A nanobody against a LysR family transcriptional regulator

The starting design is a nanobody modelled with all three of its binding loops, CDR1, CDR2 and CDR3, against a LysR family transcriptional regulator from Gammaproteobacteria. Every structure and outcome described here is computed, and none has been measured. Residues are numbered sequentially along each chain shown, without an antibody numbering scheme.

Target sequence, which may be one domain of the protein: MKLHQLQALVASADSGSIRGAARQMELSQAAVTRALRELEQEQELPLLIRTPAGLGFTPYGKMLLAHARLVLNQLEQANMEMAGLRGLAEDQVKVAITPWLMLTVLPPAVMAFRKKMPKVKLE

Starting nanobody: QVQLQESGGGLVQAGGSLRLSCAVSGSISDIRRGGWYRQAPGKQREFVASIFSPRHKEYRDSVKGRFTISRDNAKNTVYLQMNSLKPEDTAVYYCNADVYLDDPNGDEYDYWGQGTQVTVSS

Backbone model:
């Protein structure tokens, strides 16, 4: 079970069609179809239902979709937290690169900043 | 562009056997699900059997133990082995398939064959 397969499954559910999923993921319809086919073949269970009303999901598909949303949400959360940590590290470098400002002009501003954001390290 | 060709129908005595074949052709990568439906005169079309994988097959209750569905992925063909045939199995049998297209365009959901007559005499 691969990440891009779960992404294709969720995108298909959110958009209601393979074409919509392809547009959302900026992939060809063939690429999305291949990801879903590989997922169904690996699981040996039907996940999708194609009806005149549109794209639907079997009970197996609905179960996997719920897990896929949780996995993708957790990955998104982890990415956001790592980006936040990179921002904090970058701020520390920027402050360190301008030490003349720390010694002459910004002592009061640095004190105010530390009071508002005590988690951010200044050095 | 996807075509389903049925074969193997005919006349058989009660207790006999027939094997239906459904060859799927066109710009497809694989058969996703294959199946058989049947329609007797004056009745609604009814589900007979379907296959998604060797581990996921479905049958109408009245044919369980007598009919066996299978598929050959190398030949893109779905089979229905019908044993212990009864006069009430007399119907036109339709192949139905859902496929993975080589170049999907979203305008197909499933495809149907033209039907093959099965007649079981008493």
């Amino acid at each position: 079970m691969k990440l891009h397969q779960l992404q294709a499954l969720v995108a298909s559910a959110d958009s209601g069609s393979i074409r919509g999923a392809a547009r959302q993921m900026e992939l060809s319809q063939a690429a999305v179809t291949r990801a879903l086919r590989e997922l169904e073949q690996e699981q040996e269970l039907p996940l999708l239902i194609r009806t005149p009303a549109g794209l639907g999901f079997t009970p197996y598909g609905k179960m996997l979709l719920a897990h896929a949303r949780l996995v993708l949400n957790q990955l998104e959360q982890a990415n956001m937290e790592m980006a936040g940590l990179r921002g904090l590290a970058e701020d520390q470098v920027k402050v360190a690169i301008t030490p003349w400002l720390m010694l002459t002009v910004l002592p009061p501003a640095v004190m105010a900043f530390r009071k508002k954001m005590p988690k951010v390290k200044l050095e | 562009q996807v075509q389903l060709q049925e074969s193997g129908g005919g006349l058989v005595q009660a207790g006999g056997s027939l094997r239906l074949s459904c060859a799927v052709s066109g710009s497809i990568s694989d058969i996703r699900r294959g199946g058989w439906y049947r329609q007797a005169p004056g009745k609604q079309r009814e589900f007979v059997a379907s296959i998604f994988s060797p581990r996921h097959k479905e049958y109408r209750d009245s044919v369980k133990g007598r009919f066996t569905i299978s598929r050959d992925n190398a030949k893109n063909t779905v089979y229905l082995q019908m044993n212990s045939l009864k006069p009430e199995d007399t119907a036109v049998y339709y192949c139905n398939a859902d496929v993975y297209l080589d170049d999907p365009n979203g305008d197909e959901y499933d495809y149907w064959g033209q039907g093959t007559q099965v007649t079981v005499s008493s």

In CDR1, the nanobody's Asp30 hydrogen-bonds to target Gln41, while Arg32 bridges helical Glu40 and strand residue Leu48 of the target. CDR2 covers the target loop from Glu44 to Pro46 with Phe52, Ser53, Arg55 and His56. In CDR3, the nanobody's Tyr100 and Pro104 lie along the helical surface between target Gln29 and Glu40, Asn105 reaches target Arg19, and Glu108 and Tyr109 meet target Arg50 to Pro52. Each trial mutates the nanobody, working from the best design so far.

The first trial is Phe52→Asn in CDR2, where the phenyl ring rests against target Glu40, Glu44, Leu45 and Pro46. The variant is predicted to bind far more weakly than the starting design. No reliable pose emerges, so its contacts cannot be read, but a small polar amide is probably a poor substitute for a broad nonpolar ring beside leucine and proline.

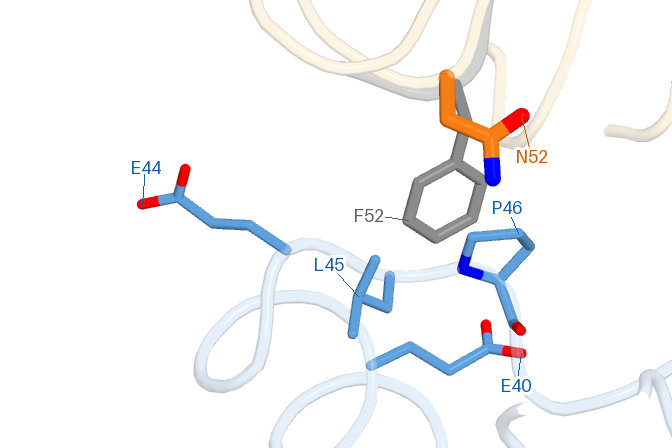
Phe52→Asn, with the old side chain in gray, the new one in orange, and target Glu40, Glu44, Leu45 and Pro46 in blue. Here and below, any dashes link polar atoms that lie close in one sampled model; a bond that most other predictions lack is treated as absent in the text.

The next trial combines Phe52→Leu with Arg55→Tyr, replacing the same ring and a CDR2 arginine that forms a salt bridge with target Glu44. Computed binding drops sharply, and the placement of the nanobody is again uncertain. The lost ring, the lost charge or the added tyrosine could each contribute, and this trial cannot separate them.

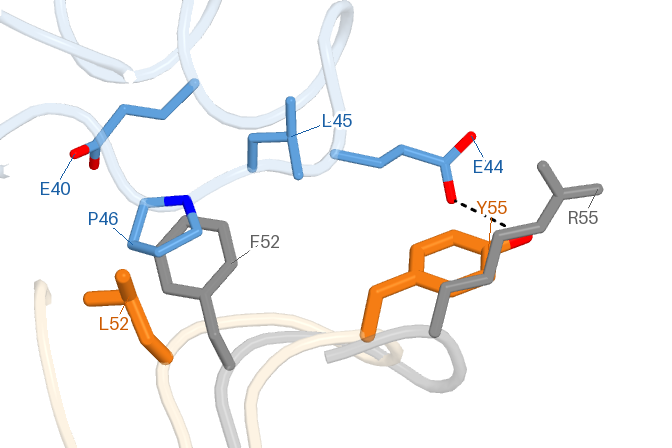
Phe52→Leu and Arg55→Tyr, shown with target Glu40, Glu44, Leu45 and Pro46.

Asp102→Lys reverses the charge of a CDR3 residue that has no persistent contact with the target. It scores level with the starting design and is not kept. The lysine only grazes target Ala30, which suggests that charge matters little this far toward the edge of the interface.

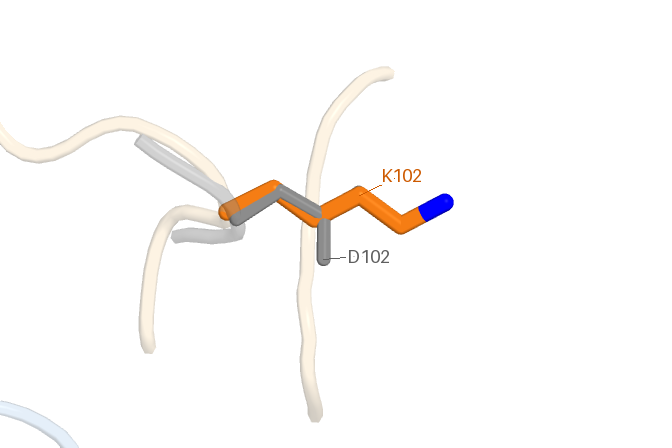
Asp102→Lys, with no target residue near enough to be drawn.

Arg32→Pro alters the CDR1 residue that pairs with target Glu40, lies against target Leu48 and hydrogen-bonds to its backbone. The result is expected to be a much weaker binder, and it has no dependable pose. Proline offers neither the charge nor the reach of arginine, and its constrained backbone may also distort the loop.

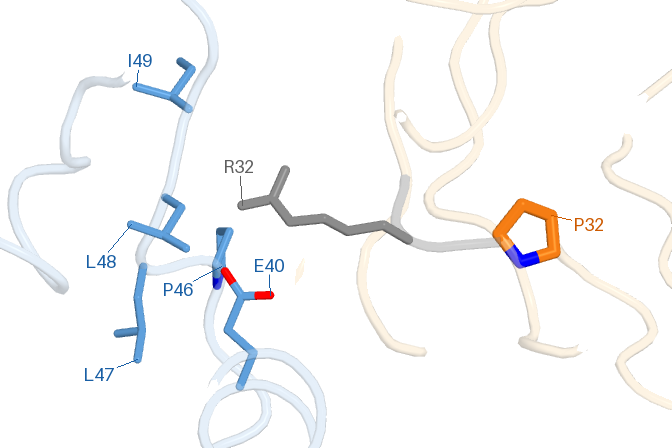
Arg32→Pro beside target Glu40, Pro46, Leu47, Leu48 and Ile49.

Arg55→Lys puts a different positive side chain at the salt bridge with target Glu44. Predicted binding is essentially unchanged, and the starting design stays in place. The lysine makes only glancing contact with Glu44, and the nanobody's Tyr109 no longer rests on target Pro52. The salt bridge therefore seems to be worth little, perhaps because water competes well for both charges.

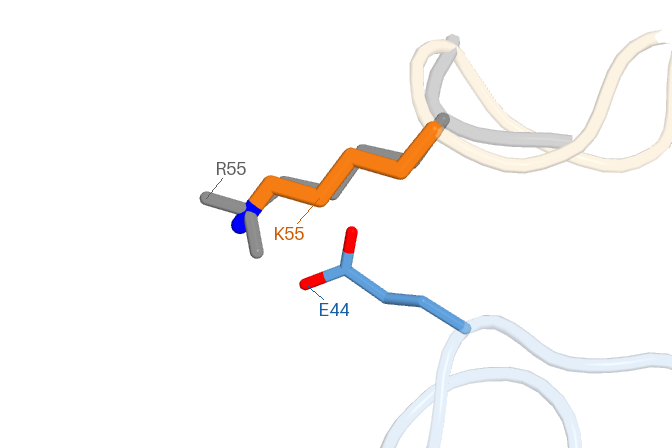
Arg55→Lys next to target Glu44.

Ser29→Thr adds a methyl group to a CDR1 residue that lightly brushes target Arg37. Computed binding holds steady, and the mutation is set aside. Threonine touches Arg37 just as faintly, so the extra carbon apparently finds no useful surface.

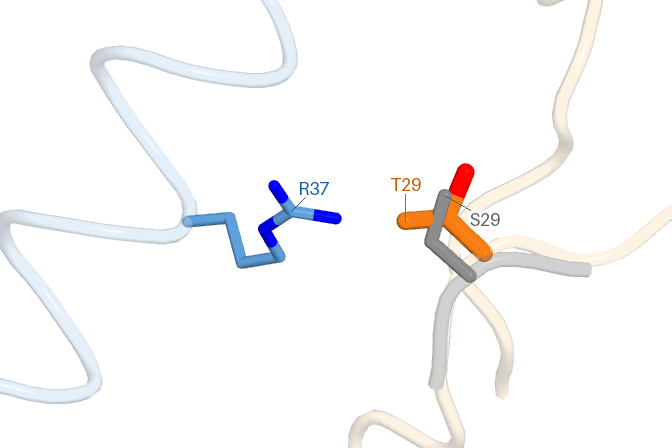
Ser29→Thr next to target Arg37.

Phe52→Tyr and His56→Trp together enlarge the CDR2 rings. Phe52 covers target Glu40 and the Glu44 to Pro46 loop, and His56 sits against target Leu45, Pro46 and Tyr60. The pair scores below the starting design. With no trustworthy pose, crowding around the target loop is only a possible explanation, and neither mutation can be singled out.

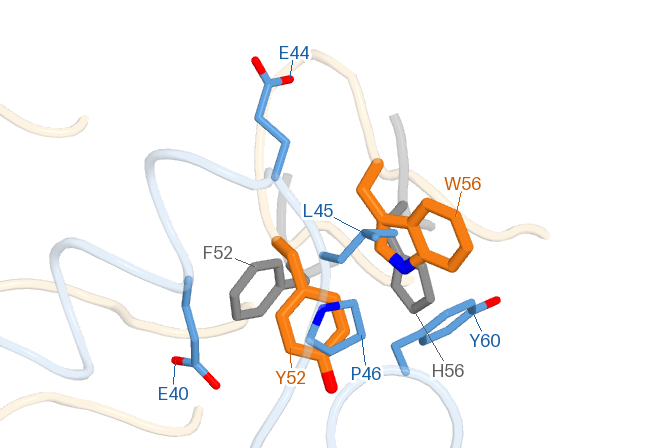
Phe52→Tyr and His56→Trp, with target Glu40, Glu44, Leu45, Pro46 and Tyr60.

Arg55→Ile is then tried with Asn105→Val in CDR3. The arginine pairs with target Glu44, and the asparagine makes a backbone hydrogen bond to target Arg19. This variant is predicted to bind more tightly and becomes the best design so far, carrying both mutations forward. Ile55 leans against Glu44, Val105 has no lasting contact, and the nanobody's Glu108 loses its salt bridge to target Arg50. Nonpolar packing on the carbons of Glu44 may serve better than an ion pair, although the credit cannot be divided between the mutations.

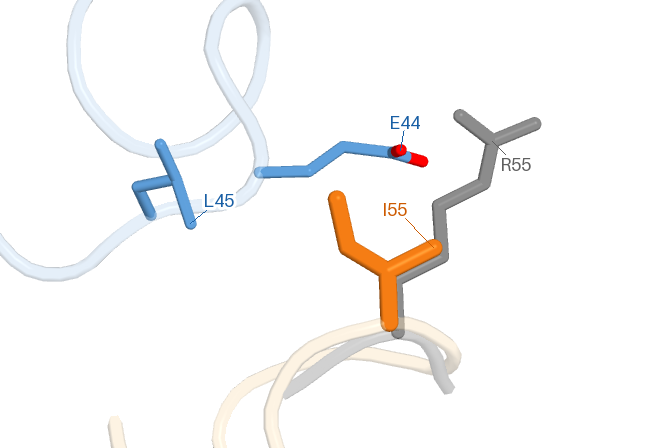
Arg55→Ile beside target Glu44 and Leu45.

In this new background the nanobody's Ser29 touches and hydrogen-bonds to target Arg37, and the next trial is Ser29→Arg. It scores about the same as the best design so far and is not adopted. Arg29 still lies against Arg37, now bringing like charges together. Contact between the long side chains may offset the repulsion; as with threonine, the position appears tolerant.

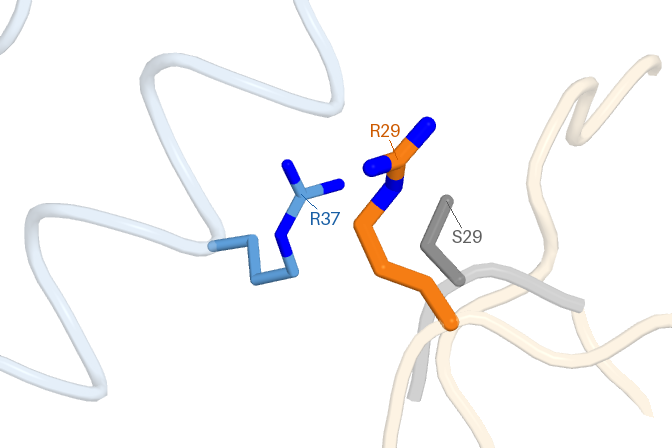
Ser29→Arg alongside target Arg37.

Arg32→Gly and Tyr109→Thr shorten a CDR1 residue that holds target Glu40 and the Leu48 backbone, and a CDR3 residue that now rests on target Arg50. Together they are predicted to diminish binding. Gly32 makes no stable contact and Thr109 merely skims target Arg50, Thr51 and Pro52, while the nanobody's Tyr100 gains contact with Arg50. Losing the Arg32 bonds is a plausible cause, consistent with the proline result, but the missing tyrosine ring may share in it.

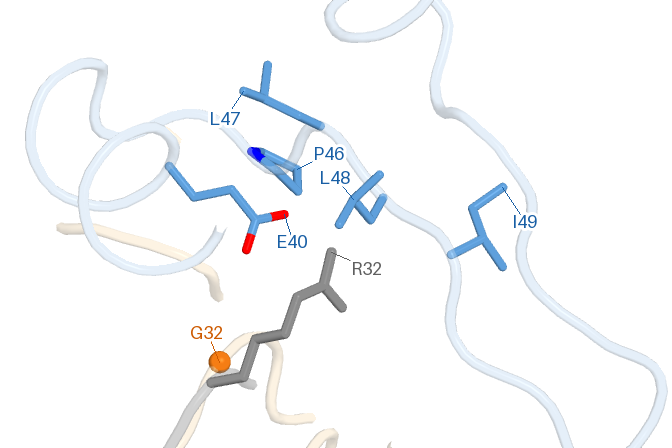
Arg32→Gly with target Glu40, Pro46, Leu47, Leu48 and Ile49.

Tyr100→Phe removes the hydroxyl from a CDR3 residue that lies on target Arg37 and hydrogen-bonds to target Glu40. Computed binding goes down. The ring remains on Arg37 and also meets target Thr33, but the hydrogen bond is gone. In this design the hydroxyl probably helps by giving the Glu40 carboxylate a polar partner.

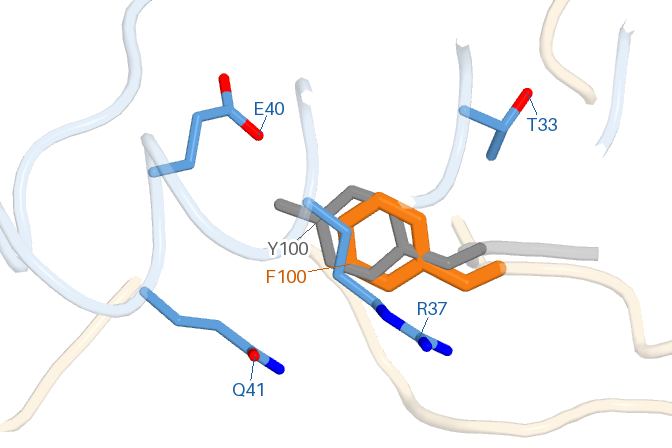
Tyr100→Phe among target Thr33, Arg37, Glu40 and Gln41.

Ser53→Thr comes with Gly106→Arg. The CDR2 serine touches target Glu44 and hydrogen-bonds to its backbone, whereas the CDR3 glycine has no regular partner. The variant scores far below the best design so far. Thr53 preserves the serine's contacts and Arg106 just reaches target Arg50; the nanobody's Val105 gains contact with target Gln29, and its Ser29 loses the hydrogen bond to target Arg37. These shifts hardly explain so large a fall, though CDR3 may need the flexibility of glycine or fare badly with a positive charge near Arg50.

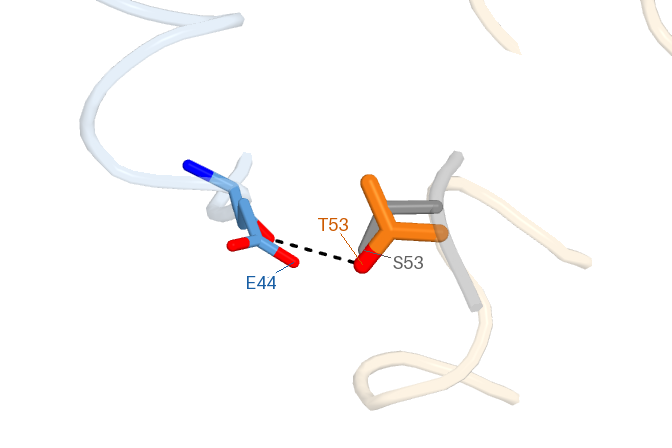
Ser53→Thr next to target Glu44.

Val99→Thr introduces a hydroxyl at a CDR3 position in slight contact with target Arg50. Predicted binding is about equal, so valine stays. Thr99 makes a backbone hydrogen bond to Arg50 and the nanobody's Tyr100 packs against target Glu40, but its Ser29 gives up the hydrogen bond to target Arg37. The gains and the loss may simply cancel.

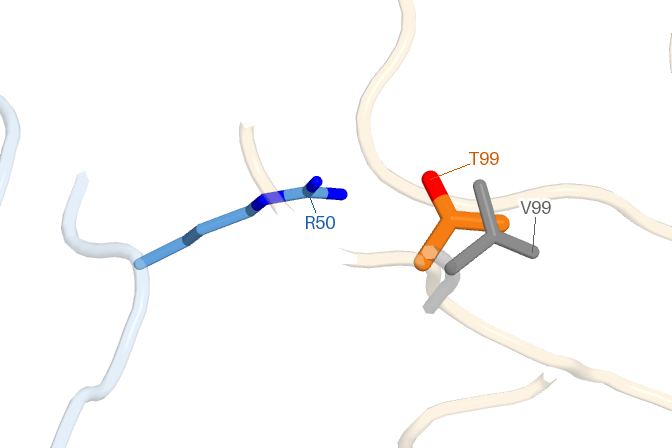
Val99→Thr next to target Arg50.

Phe52→Leu is now made alone, replacing the ring that lies on target Glu40, Glu44, Leu45 and Pro46. The nanobody is predicted to bind much more weakly, and no convincing pose is found. Leucine by itself is thus enough to cause a large loss. Taken with the asparagine result, this suggests that the site needs the size and flat face of phenylalanine as well as its hydrophobicity.

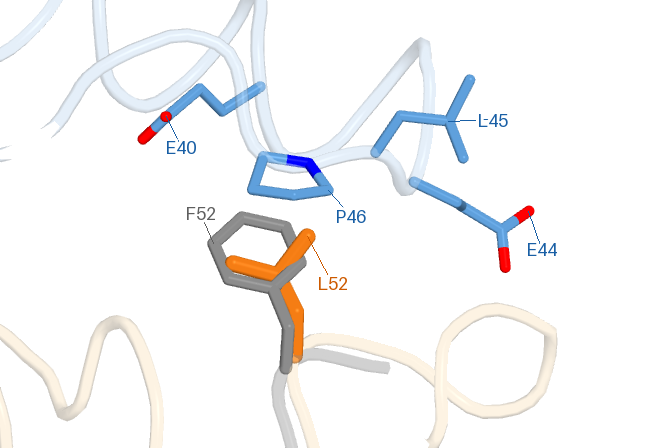
Phe52→Leu against target Glu40, Glu44, Leu45 and Pro46.

Glu108→Trp replaces a CDR3 residue left with only marginal contact to target Arg50. The mutation is predicted to boost binding, and this variant becomes the best design so far. Trp108 lies against target Leu48 and Arg50 and makes a backbone hydrogen bond to the latter. Elsewhere, the nanobody's Asp30 and Asp107 form salt bridges with target Arg37 and Arg50 respectively, while its Tyr100 loses the hydrogen bond to target Glu40. The broad indole probably suits the leucine and the long arginine side chain on this strand, and the new arrangement apparently more than repays the lost bond.

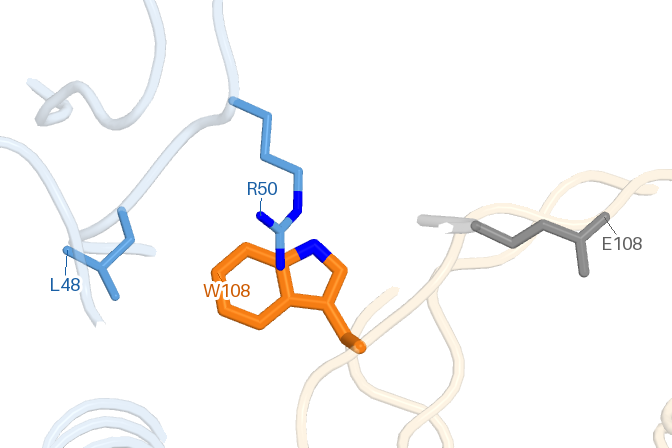
Glu108→Trp with target Leu48 and Arg50, the old binder being laid onto the new pose.

Asp98→Gln neutralizes a CDR3 residue with no consistent target contact. Computed binding stays where it was, and the aspartate is retained. Glutamine finds no partner either, which presumably explains the lack of effect.

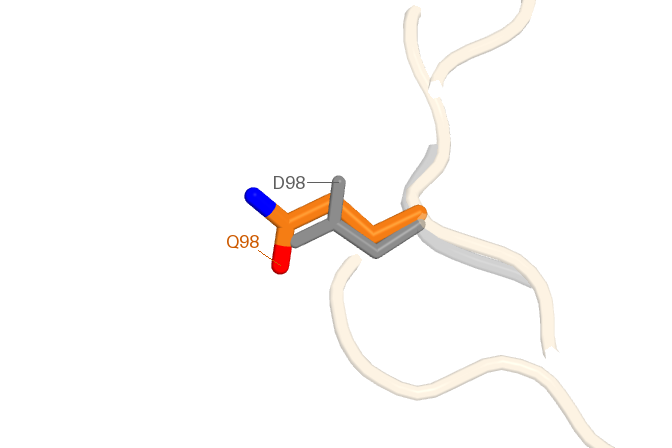
Asp98→Gln, with no target residue within drawing range.

Tyr100→Glu and Gly106→Gln change a CDR3 ring resting on target Arg37 and a glycine that brushes target Thr33. The variant is expected to be a far weaker binder. Glu100 contacts Thr33 instead of Arg37, and Gln106 only skirts target Gln29, Thr33 and Arg50. Around target Arg37, the nanobody's Ser29 loses its hydrogen bond, its Arg32 makes contact, and its Arg71 brings a like charge close. Removing the ring and placing an acid near target Glu40 may be costly. Both variants lacking Gly106 also fare very poorly, but neither isolates that change.

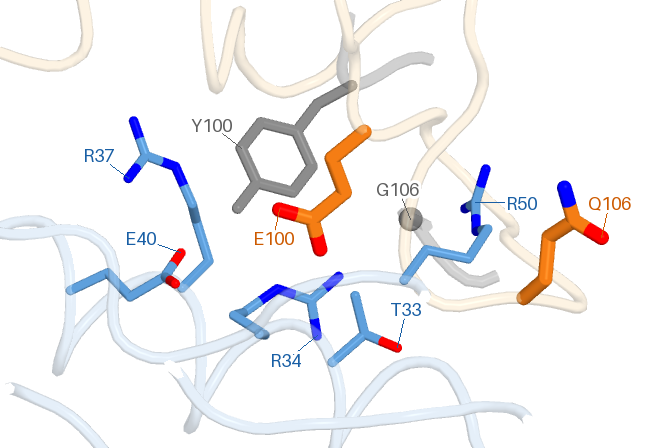
Tyr100→Glu and Gly106→Gln, with target Thr33, Arg34, Arg37, Glu40 and Arg50.

Asp30→Gly removes a CDR1 side chain that now forms a salt bridge with target Arg37 and a hydrogen bond to target Gln41. Computed binding goes up, and the mutation is kept. Gly30 has only fleeting contact with Arg37, but new backbone hydrogen bonds join the nanobody's Ser29 to target Arg37 and its Val105 to target Thr33. Glycine may let CDR1 settle into a fit that outweighs the aspartate's bonds.

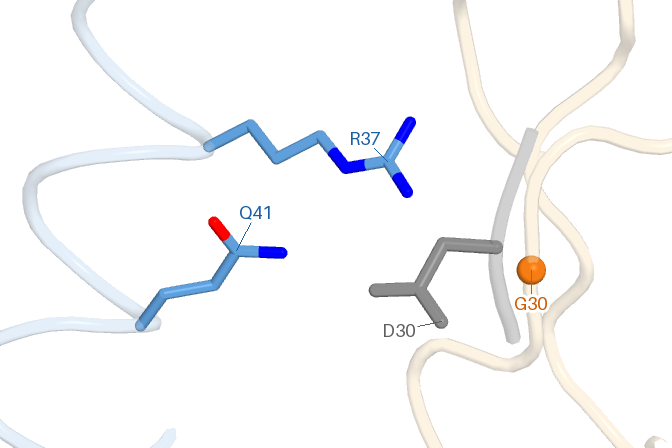
Asp30→Gly beside target Arg37 and Gln41.

This variant is the best design overall, carrying Asp30→Gly, Arg55→Ile, Asn105→Val and Glu108→Trp. It scores far above the starting design, and its interface is predicted with confidence.

Final nanobody: QVQLQESGGGLVQAGGSLRLSCAVSGSISGIRRGGWYRQAPGKQREFVASIFSPIHKEYRDSVKGRFTISRDNAKNTVYLQMNSLKPEDTAVYYCNADVYLDDPVGDWYDYWGQGTQVTVSS

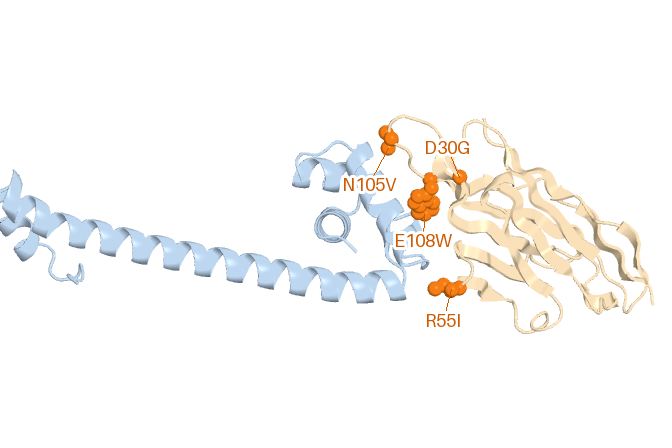
The final complex, with the target in pale blue, the nanobody in pale orange, and side chains that differ from the start as orange spheres.

The predictions favor a binder that joins the target's helix, loop and strand. Over the Glu44 to Pro46 loop, they favor phenylalanine at nanobody position 52, supported by Ser53 bonding to the target backbone, His56 reaching target Tyr60, and Ile55, whose benefit is seen only together with Val105. They favor arginine at position 32 to link target Glu40 with the Leu48 backbone, and tyrosine at position 100 against target Arg37. On the strand from target Leu48 to Arg50, they favor a large aromatic, the nanobody's Trp108, with its Asp107 pairing with Arg50. Glycine is preferred to aspartate at nanobody position 30, while positions 29, 98, 99 and 102 tolerate the substitutions tried.

The predictions argue against smaller side chains at nanobody position 52, against removing Arg32 and against replacing Tyr100. Less conclusively, they discourage enlarging both CDR2 rings or placing a long side chain at position 106. A salt bridge is not in itself a reason to keep a residue, since the favored design gives up those first seen at nanobody positions 55 and 108 and the later one at 30, relying more on close packing and backbone hydrogen bonds.